Fitting a nanobody to a YdhG-like domain

How can a binder cover greasy side chains when charged groups sit right beside them? Burying hydrocarbon is favorable, but a charge stripped of water needs a new partner. This is the problem posed by a helical face of the target, a YdhG-like domain-containing protein from Bacteroidota.

Target sequence: MTPPSQLDQFLASYDEQIIYNALVLRELVISTLPDITEQIDVSAKMIAYCYGNKYAELICVIIPSKKGLKLGFNRGTSLPDPNGLLKGTGKISRYVEIKKTEDIQDPAVKVLIEEGLKLYREQITK

Starting nanobody: QVQLVESGGGLVQAGGSLRLSCAASGADISNFLMTWFRQAPGKEREFVAAVFGRTDSTTYLPSVKGRFTISRDNAKNTVYLQMSSLKPEDTAVYYCGGVDLALLGSKGQFDYWGQGTQVTVSS

A model of the two together, with the target as the first chain:
Amino acid sequence: MTPPSQLDQFLASYDEQIIYNALVLRELVISTLPDITEQIDVSAKMIAYCYGNKYAELICVIIPSKKGLKLGFNRGTSLPDPNGLLKGTGKISRYVEIKKTEDIQDPAVKVLIEEGLKLYREQITK
Amino acid sequence: QVQLVESGGGLVQAGGSLRLSCAASGADISNFLMTWFRQAPGKEREFVAAVFGRTDSTTYLPSVKGRFTISRDNAKNTVYLQMSSLKPEDTAVYYCGGVDLALLGSKGQFDYWGQGTQVTVSS
């Protein structure tokens, strides 16, 4: 996993509520995705979660900003979204907006992460 | 009824040390994400440190790293913030927070906050 000093530095420029929500969301992602690799992408300002090094192997990303926090899915248009959580206008990518800590607790967020893993597993077994 | 109660604040000279405690009741914090925040008068609340429930992984505000140590004693159901080499700019109310990681993806109250404890560092 990411060394603590690298995570500390990445989060240091954000407001306390953003840092707190990012840490909570990170725990949800890591606990949901077994043996996932965590990578800090400083230039893209995100924390990437993947089982390999290629974009197609990316499960999700945590994207903090001055205004809030997003949980991104690079193939979000391919995920079932019965509760309408996914937003965005990208060709295949979507995100969930995290405005408050309670948004992370919503079971539909965990389900989207699980569906992302399921999509990945289907791709590698073909 | 999960409660977090901070203690150990007070007045200390610059260069001194304090140990803050966050005692939890109503839940076992061994699987919580535990955090410390602080807020100085007229300033925004600031993240200070976090420790993960299952591991002793820690994260720190860069300006306190090397001076502050967060730790957990599961037998006492308590989280500590050992502060050393204190500076006047460390003066703030320090708050303990906790997230019950078992309730992520579930309904119910899952995050908790203490009332805060004042730390004042004089020159």
């Amino acid at each position: 996993m990411t060394p603590p000093s690298q995570l500390d530095q990445f989060l240091a420029s954000y407001d306390e509520q953003i840092i707190y929500n990012a840490l909570v969301l990170r725990e949800l992602v890591i606990s949901t995705l077994p043996d996932i690799t965590e990578q800090i992408d400083v230039s893209a300002k995100m924390i990437a979660y993947c089982y390999g090094n290629k974009y197609a192997e990316l499960i999700c990303v945590i994207i903090p900003s001055k205004k809030g926090l997003k949980l991104g899915f690079n193939r979000g248009t391919s995920l079932p979204d019965p509760n309408g959580l996914l937003k965005g206008t990208g060709k295949i990518s979507r995100y969930v907006e995290i405005k408050k800590t309670e948004d992370i607790q919503d079971p539909a967020v965990k389900v989207l992460i699980e569906e992302g893993l399921k999509l990945y597993r289907e791709q590698i077994t073909k | 009824q999960v409660q977090l109660v901070e203690s150990g604040g007070g007045l200390v000279q610059a260069g001194g040390s304090l140990r803050l405690s966050c005692a939890a009741s109503g839940a076992d914090i061994s699987n919580f994400l535990m955090t410390w925040f602080r807020q100085a008068p007229g300033k925004e609340r600031e993240f200070v440190a976090a420790v993960f429930g299952r591991t002793d992984s820690t994260t720190y505000l860069p300006s306190v790293k090397g001076r502050f140590t967060i730790s957990r004693d599961n037998a006492k159901n308590t989280v500590y913030l050992q502060m050393s080499s204190l500076k006047p700019e460390d003066t703030a109310v320090y708050y303990c927070g906790g997230v019950d990681l078992a309730l992520l993806g579930s309904k119910g109250q899952f995050d908790y906050w203490g009332q805060g404890t004042q730390v004042t560092v004089s020159s």

Every structure here, and every gain, loss or tie in binding, is computed rather than measured. Residues are numbered sequentially along each chain, not by an antibody scheme. Edits are always to the binder, and each candidate is compared with the baseline, the best design so far.

1. Q: Does binding get worse or better with F52T+L104Y? A: Far better, by prediction, and both edits enter the baseline. In CDR2, F52 only rests against target E27, while T52 also hydrogen-bonds to it. In CDR3, Y104 keeps leucine's contacts with target V24 and L28, hydrogen-bonds to their backbone, and reaches target E27 and I104. Either edit could account for the gain.

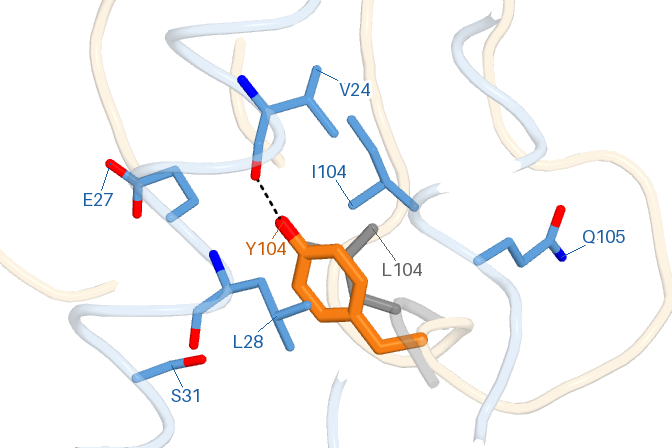
L104Y near target V24, E27, L28 and I104, with the old side chain gray, the new one orange and target residues blue. Throughout, dashed lines are the polar contacts of just the one model drawn; the discussion ignores those that don't recur across predictions.

2. Q: Which bin fits T52S+T55D: stronger binder, weaker binder or no change? A: Stronger binder, as modelled, and both edits are kept. The smaller S52 retains the hydrogen bond to target E27, and the backbone of binder G53 and R54 now bonds to that glutamate too. T55 has no steady partner, whereas D55 forms a salt bridge with target R26. Both may help CDR2 satisfy this charged patch.

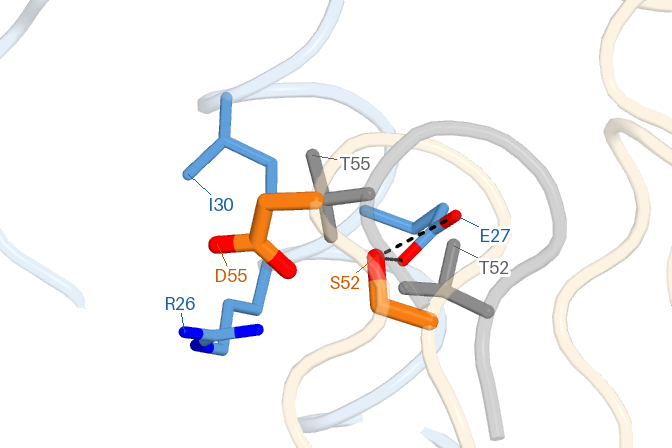
T52S+T55D beside target R26, E27 and I30.

3. Q: Does S52K+D111W damage binding? A: It does; predicted binding suffers badly. The edits remove side chains that hydrogen-bond to target E27 and Y20, respectively. The candidate cannot be placed reliably, so crowding by the larger lysine or tryptophan is only a guess.

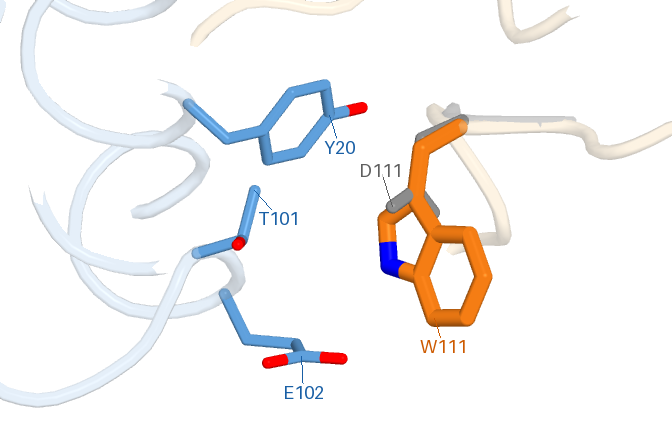
D111W laid onto the baseline's pose, near target Y20, T101 and E102.

4. Q: How does T35N+L103I fare against the baseline? A: It is predicted to fare far worse. In CDR1, N35 lies against target Y20 as threonine does, while I103 gives up leucine's faint touch on target Q105. CDR2 gains a salt bridge to target E27 but loses its backbone bonds there and its bridge to target R26, so the harm may be indirect.

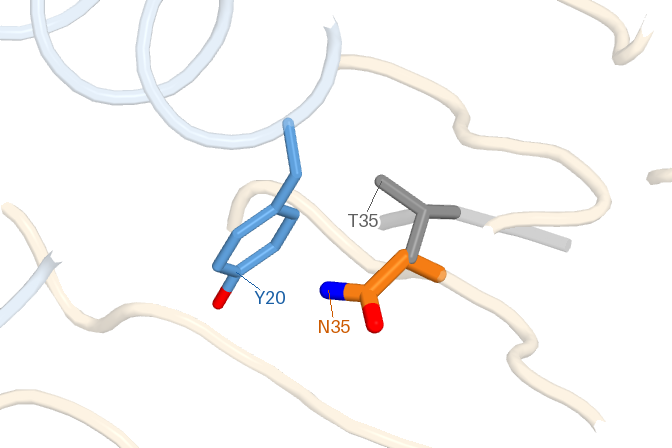
T35N beside target Y20.

5. Q: Is Y104I bad news for binding? A: No, good news: predicted binding rises sharply, and the edit joins the baseline. Before the edit, tyrosine lies against target L28, I104, Q105 and K110 and bonds to the backbone of target D106. Isoleucine instead sits on target V24 and L28. A compact hydrocarbon probably suits that nonpolar pair better, although binder R54 also trades its backbone bond to target E27 for a salt bridge.

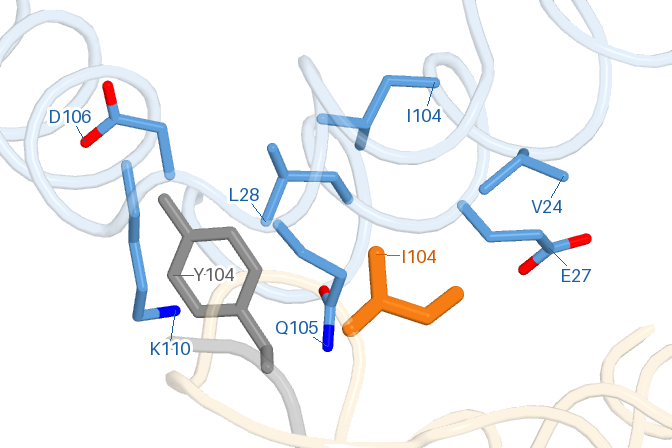
Y104I among target V24, L28, I104, Q105, D106 and K110.

6. Q: Is binding better or worse with S106Y+F110L? A: Much worse, the prediction says. Y106 preserves the backbone bond to target Q105 and adds contact with target K110. F110 spans target V24, T101 and Q105, but L110 reaches only the last. Losing the ring's coverage is a plausible cause, though the two CDR3 edits are not tested apart.

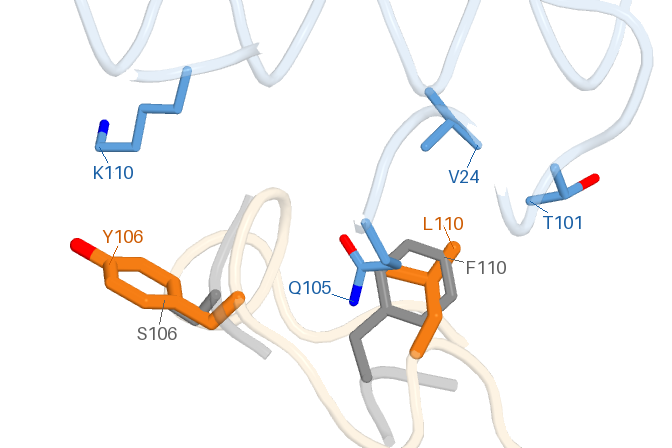
S106Y+F110L near target V24, T101, Q105 and K110.

7. Q: Does T59V+V99P sort as stronger, weaker or unchanged? A: Weaker, as computed. T59 touches target L23, and V59 adds target L7, D8 and L11. V99 grazes target Y20, whereas P99 meets target V24. The added packing does not explain the loss. Proline may constrain CDR3, or the lost salt bridge from binder R54 to target E27 may matter.

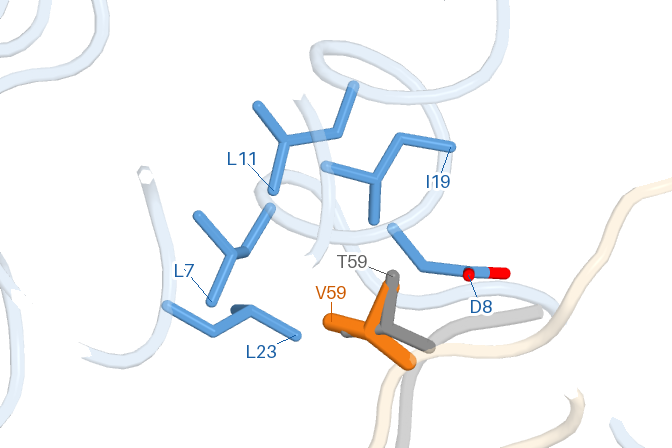
T59V among target L7, D8, L11, I19 and L23.

8. Q: Does D55G+G108V harm binding? A: It doesn't; predicted binding is about stable, and the baseline stays. G55 gives up both the salt bridge to target R26 and an unfavorable closeness to target E27, effects that may cancel. V108 keeps glycine's backbone bond to target Q105. The pose also shifts, which blurs the interpretation.

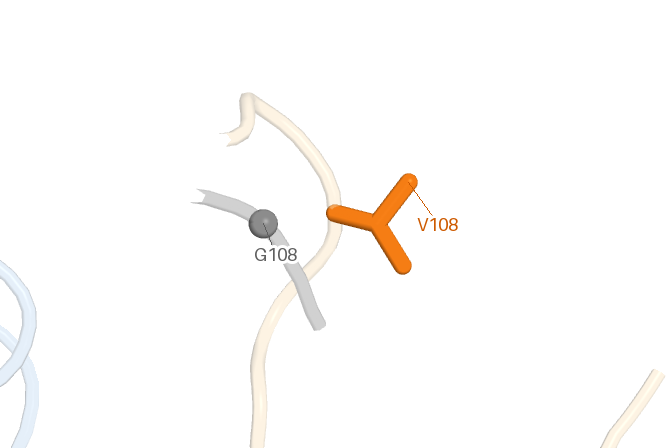
G108V, with no target residue close enough to be drawn.

9. Q: How does R54L compare with the baseline? A: It fares worse in the prediction. Arginine forms a salt bridge with target E27 and leans on target I30, though it sits near the positive target R26. Leucine removes that repulsion, touches target E27, I30 and S31, and bonds to the glutamate through its backbone. This lone edit suggests that the charge pair is worth more than the extra packing.

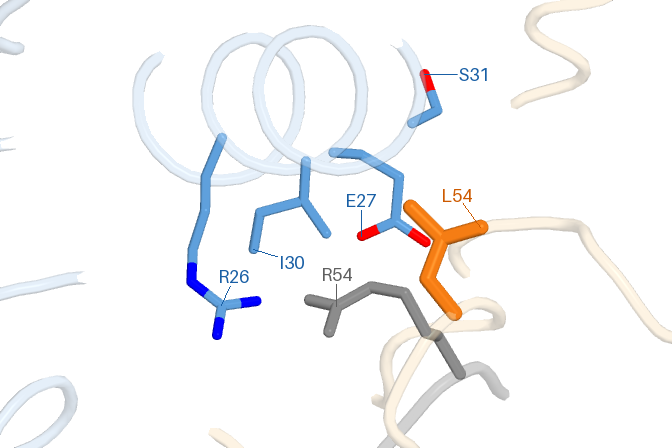
R54L beside target R26, E27, I30 and S31.

10. Q: Does I104E+G108M spell trouble for binding? A: Yes, modelled binding suffers greatly. Binder I104 covers target V24 and L28, but glutamate finds no lasting contact, as one might expect of a charge offered a greasy patch. M108 rests on target I104 and Q105 without glycine's backbone bond to the latter. Either loss could contribute.

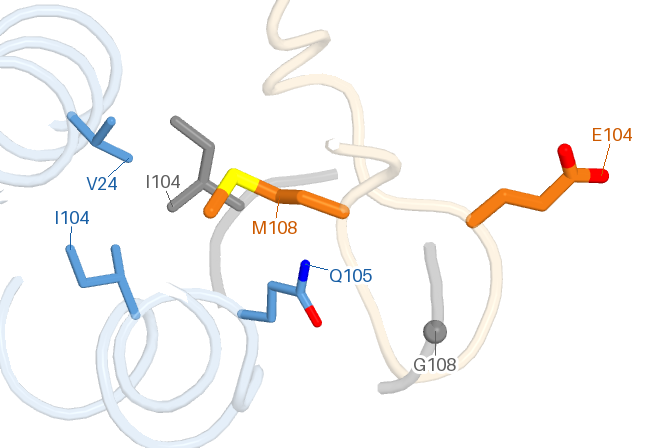
I104E+G108M near target V24, I104 and Q105, with the old binder laid onto the new pose.

11. Q: Does binding improve or worsen with L33Y+A50M? A: It is expected to worsen severely. In the baseline, binder L33 presses on target L23 and binder A50 just brushes it. Enlarging both may overfill that space, but there is no dependable pose to confirm this.

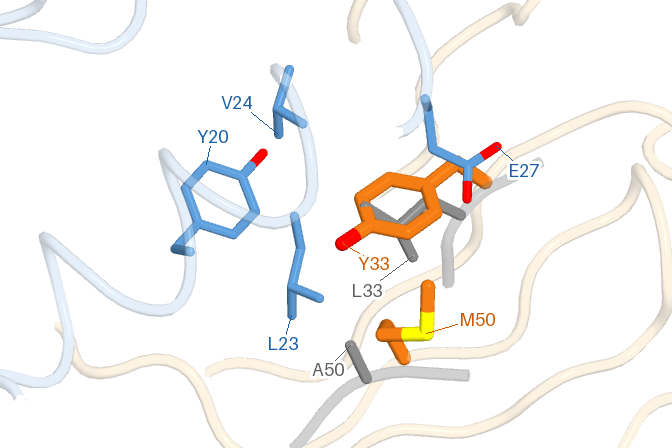
L33Y+A50M near target Y20, L23, V24 and E27.

12. Q: Where does L101V+I104V belong: stronger, weaker or no change? A: Far weaker, by prediction. V101 still touches target E27, and V104 still touches target V24 and L28, so the contacts do not explain the drop. Each side chain is a carbon smaller and may fit less snugly.

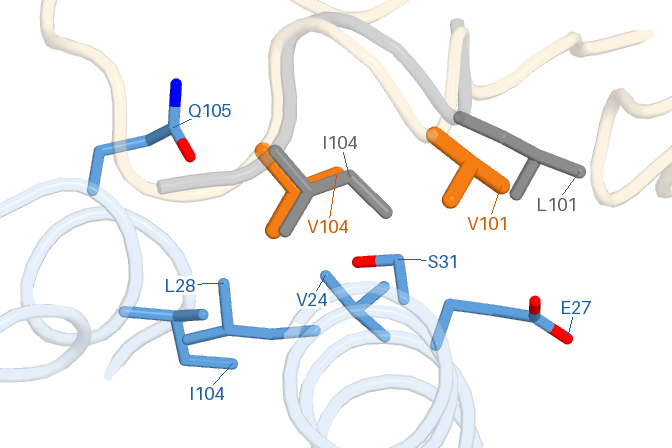
L101V+I104V near target V24, E27 and L28.

13. Q: Does L33A+L101F damage binding? A: It does; computed binding falls steeply. The original leucines lie on target L23 and E27, respectively. Alanine may leave a gap and phenylalanine may crowd the glutamate, but without a trustworthy pose both ideas are conjecture.

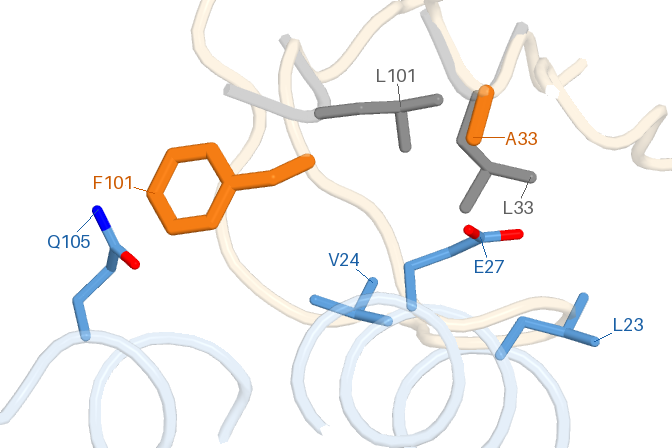
L33A+L101F laid onto the baseline's pose, near target L23, V24, E27 and Q105.

14. Q: How does D55T+L103Y fare? A: Far worse than the baseline, as modelled. T55 loses the bridge to target R26 and only skims target I30. Y103 loses leucine's backbone bond to target Q105, and binder G105 loses its own as well. Since candidate 8 tolerates removing D55, suspicion leans toward the CDR3 edit, without proof.

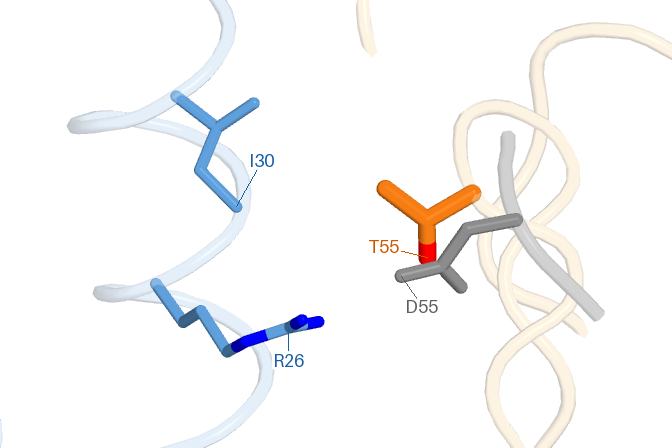
D55T beside target R26 and I30.

15. Q: Is S52D+S106R bad news? A: Yes, predicted binding suffers heavily. In the baseline, S52 bonds to target E27 and the S106 backbone to target Q105. Aspartate could repel that glutamate, but no reliable arrangement emerges, and arginine may share the blame.

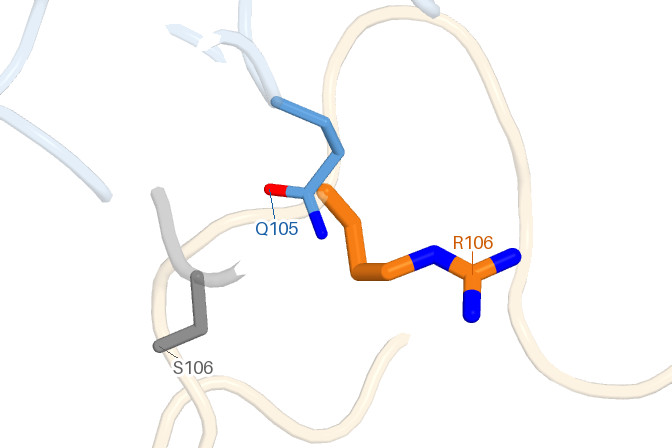
S106R laid onto the baseline's pose, beside target Q105.

16. Q: Does binding get worse or better with S52L? A: Far worse, by prediction. Leucine cannot make serine's hydrogen bond and scarcely reaches target R26 and E27. Binder D55 also loses its bridge to target R26. This isolated edit suggests that a small hydroxyl side chain both satisfies the glutamate and helps seat CDR2.

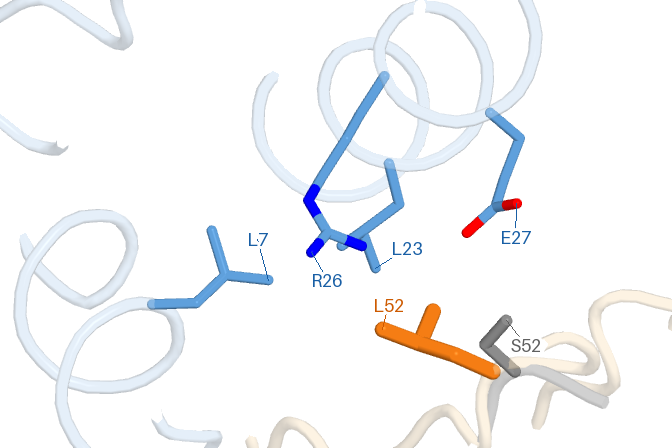
S52L near target L7, L23, R26 and E27.

The best design overall is candidate 5. It carries F52S+T55D+L104I relative to the starting nanobody and is predicted to bind far better, with a confidently modelled interface.

Final sequence: QVQLVESGGGLVQAGGSLRLSCAASGADISNFLMTWFRQAPGKEREFVAAVSGRDDSTTYLPSVKGRFTISRDNAKNTVYLQMSSLKPEDTAVYYCGGVDLALIGSKGQFDYWGQGTQVTVSS

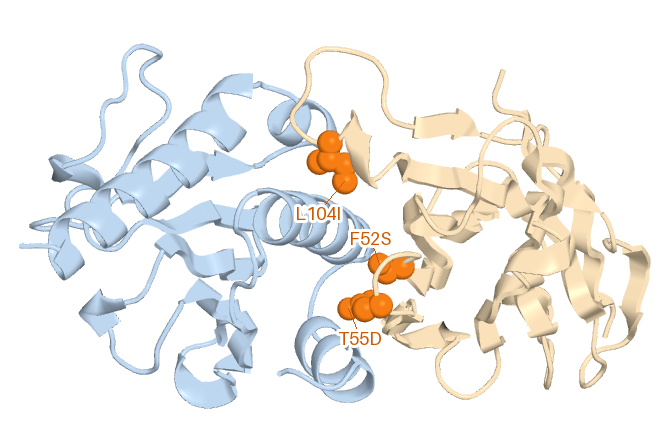
The whole final complex, with the target pale blue, the binder pale orange and side chains that differ from the start as orange spheres.

What does this target want? At its charged patch, the predictions favor a small hydrogen-bonding side chain at binder position 52 and arginine at 54, both facing target E27. Binder D55 pairs with target R26 but appears more negotiable. Over target V24 and L28, they favor a medium-sized hydrocarbon, isoleucine, at binder position 104.

They also favor preserving the CDR3 backbone bonds to target Q105 from binder positions 103, 105, 106 and 108, along with the packing of binder L33, L101 and F110, although that evidence comes from paired edits. The framework contributes contacts that no edit tests, notably binder F47 on target I19, Y20 and L23, and binder K65 with target D8.

The predictions argue against bulk or charge at binder position 52 and, less certainly, against charge or a smaller side chain at 104 and crowding near target L23. Extra contact alone is a poor guide, especially when it costs a hydrogen bond or a salt bridge.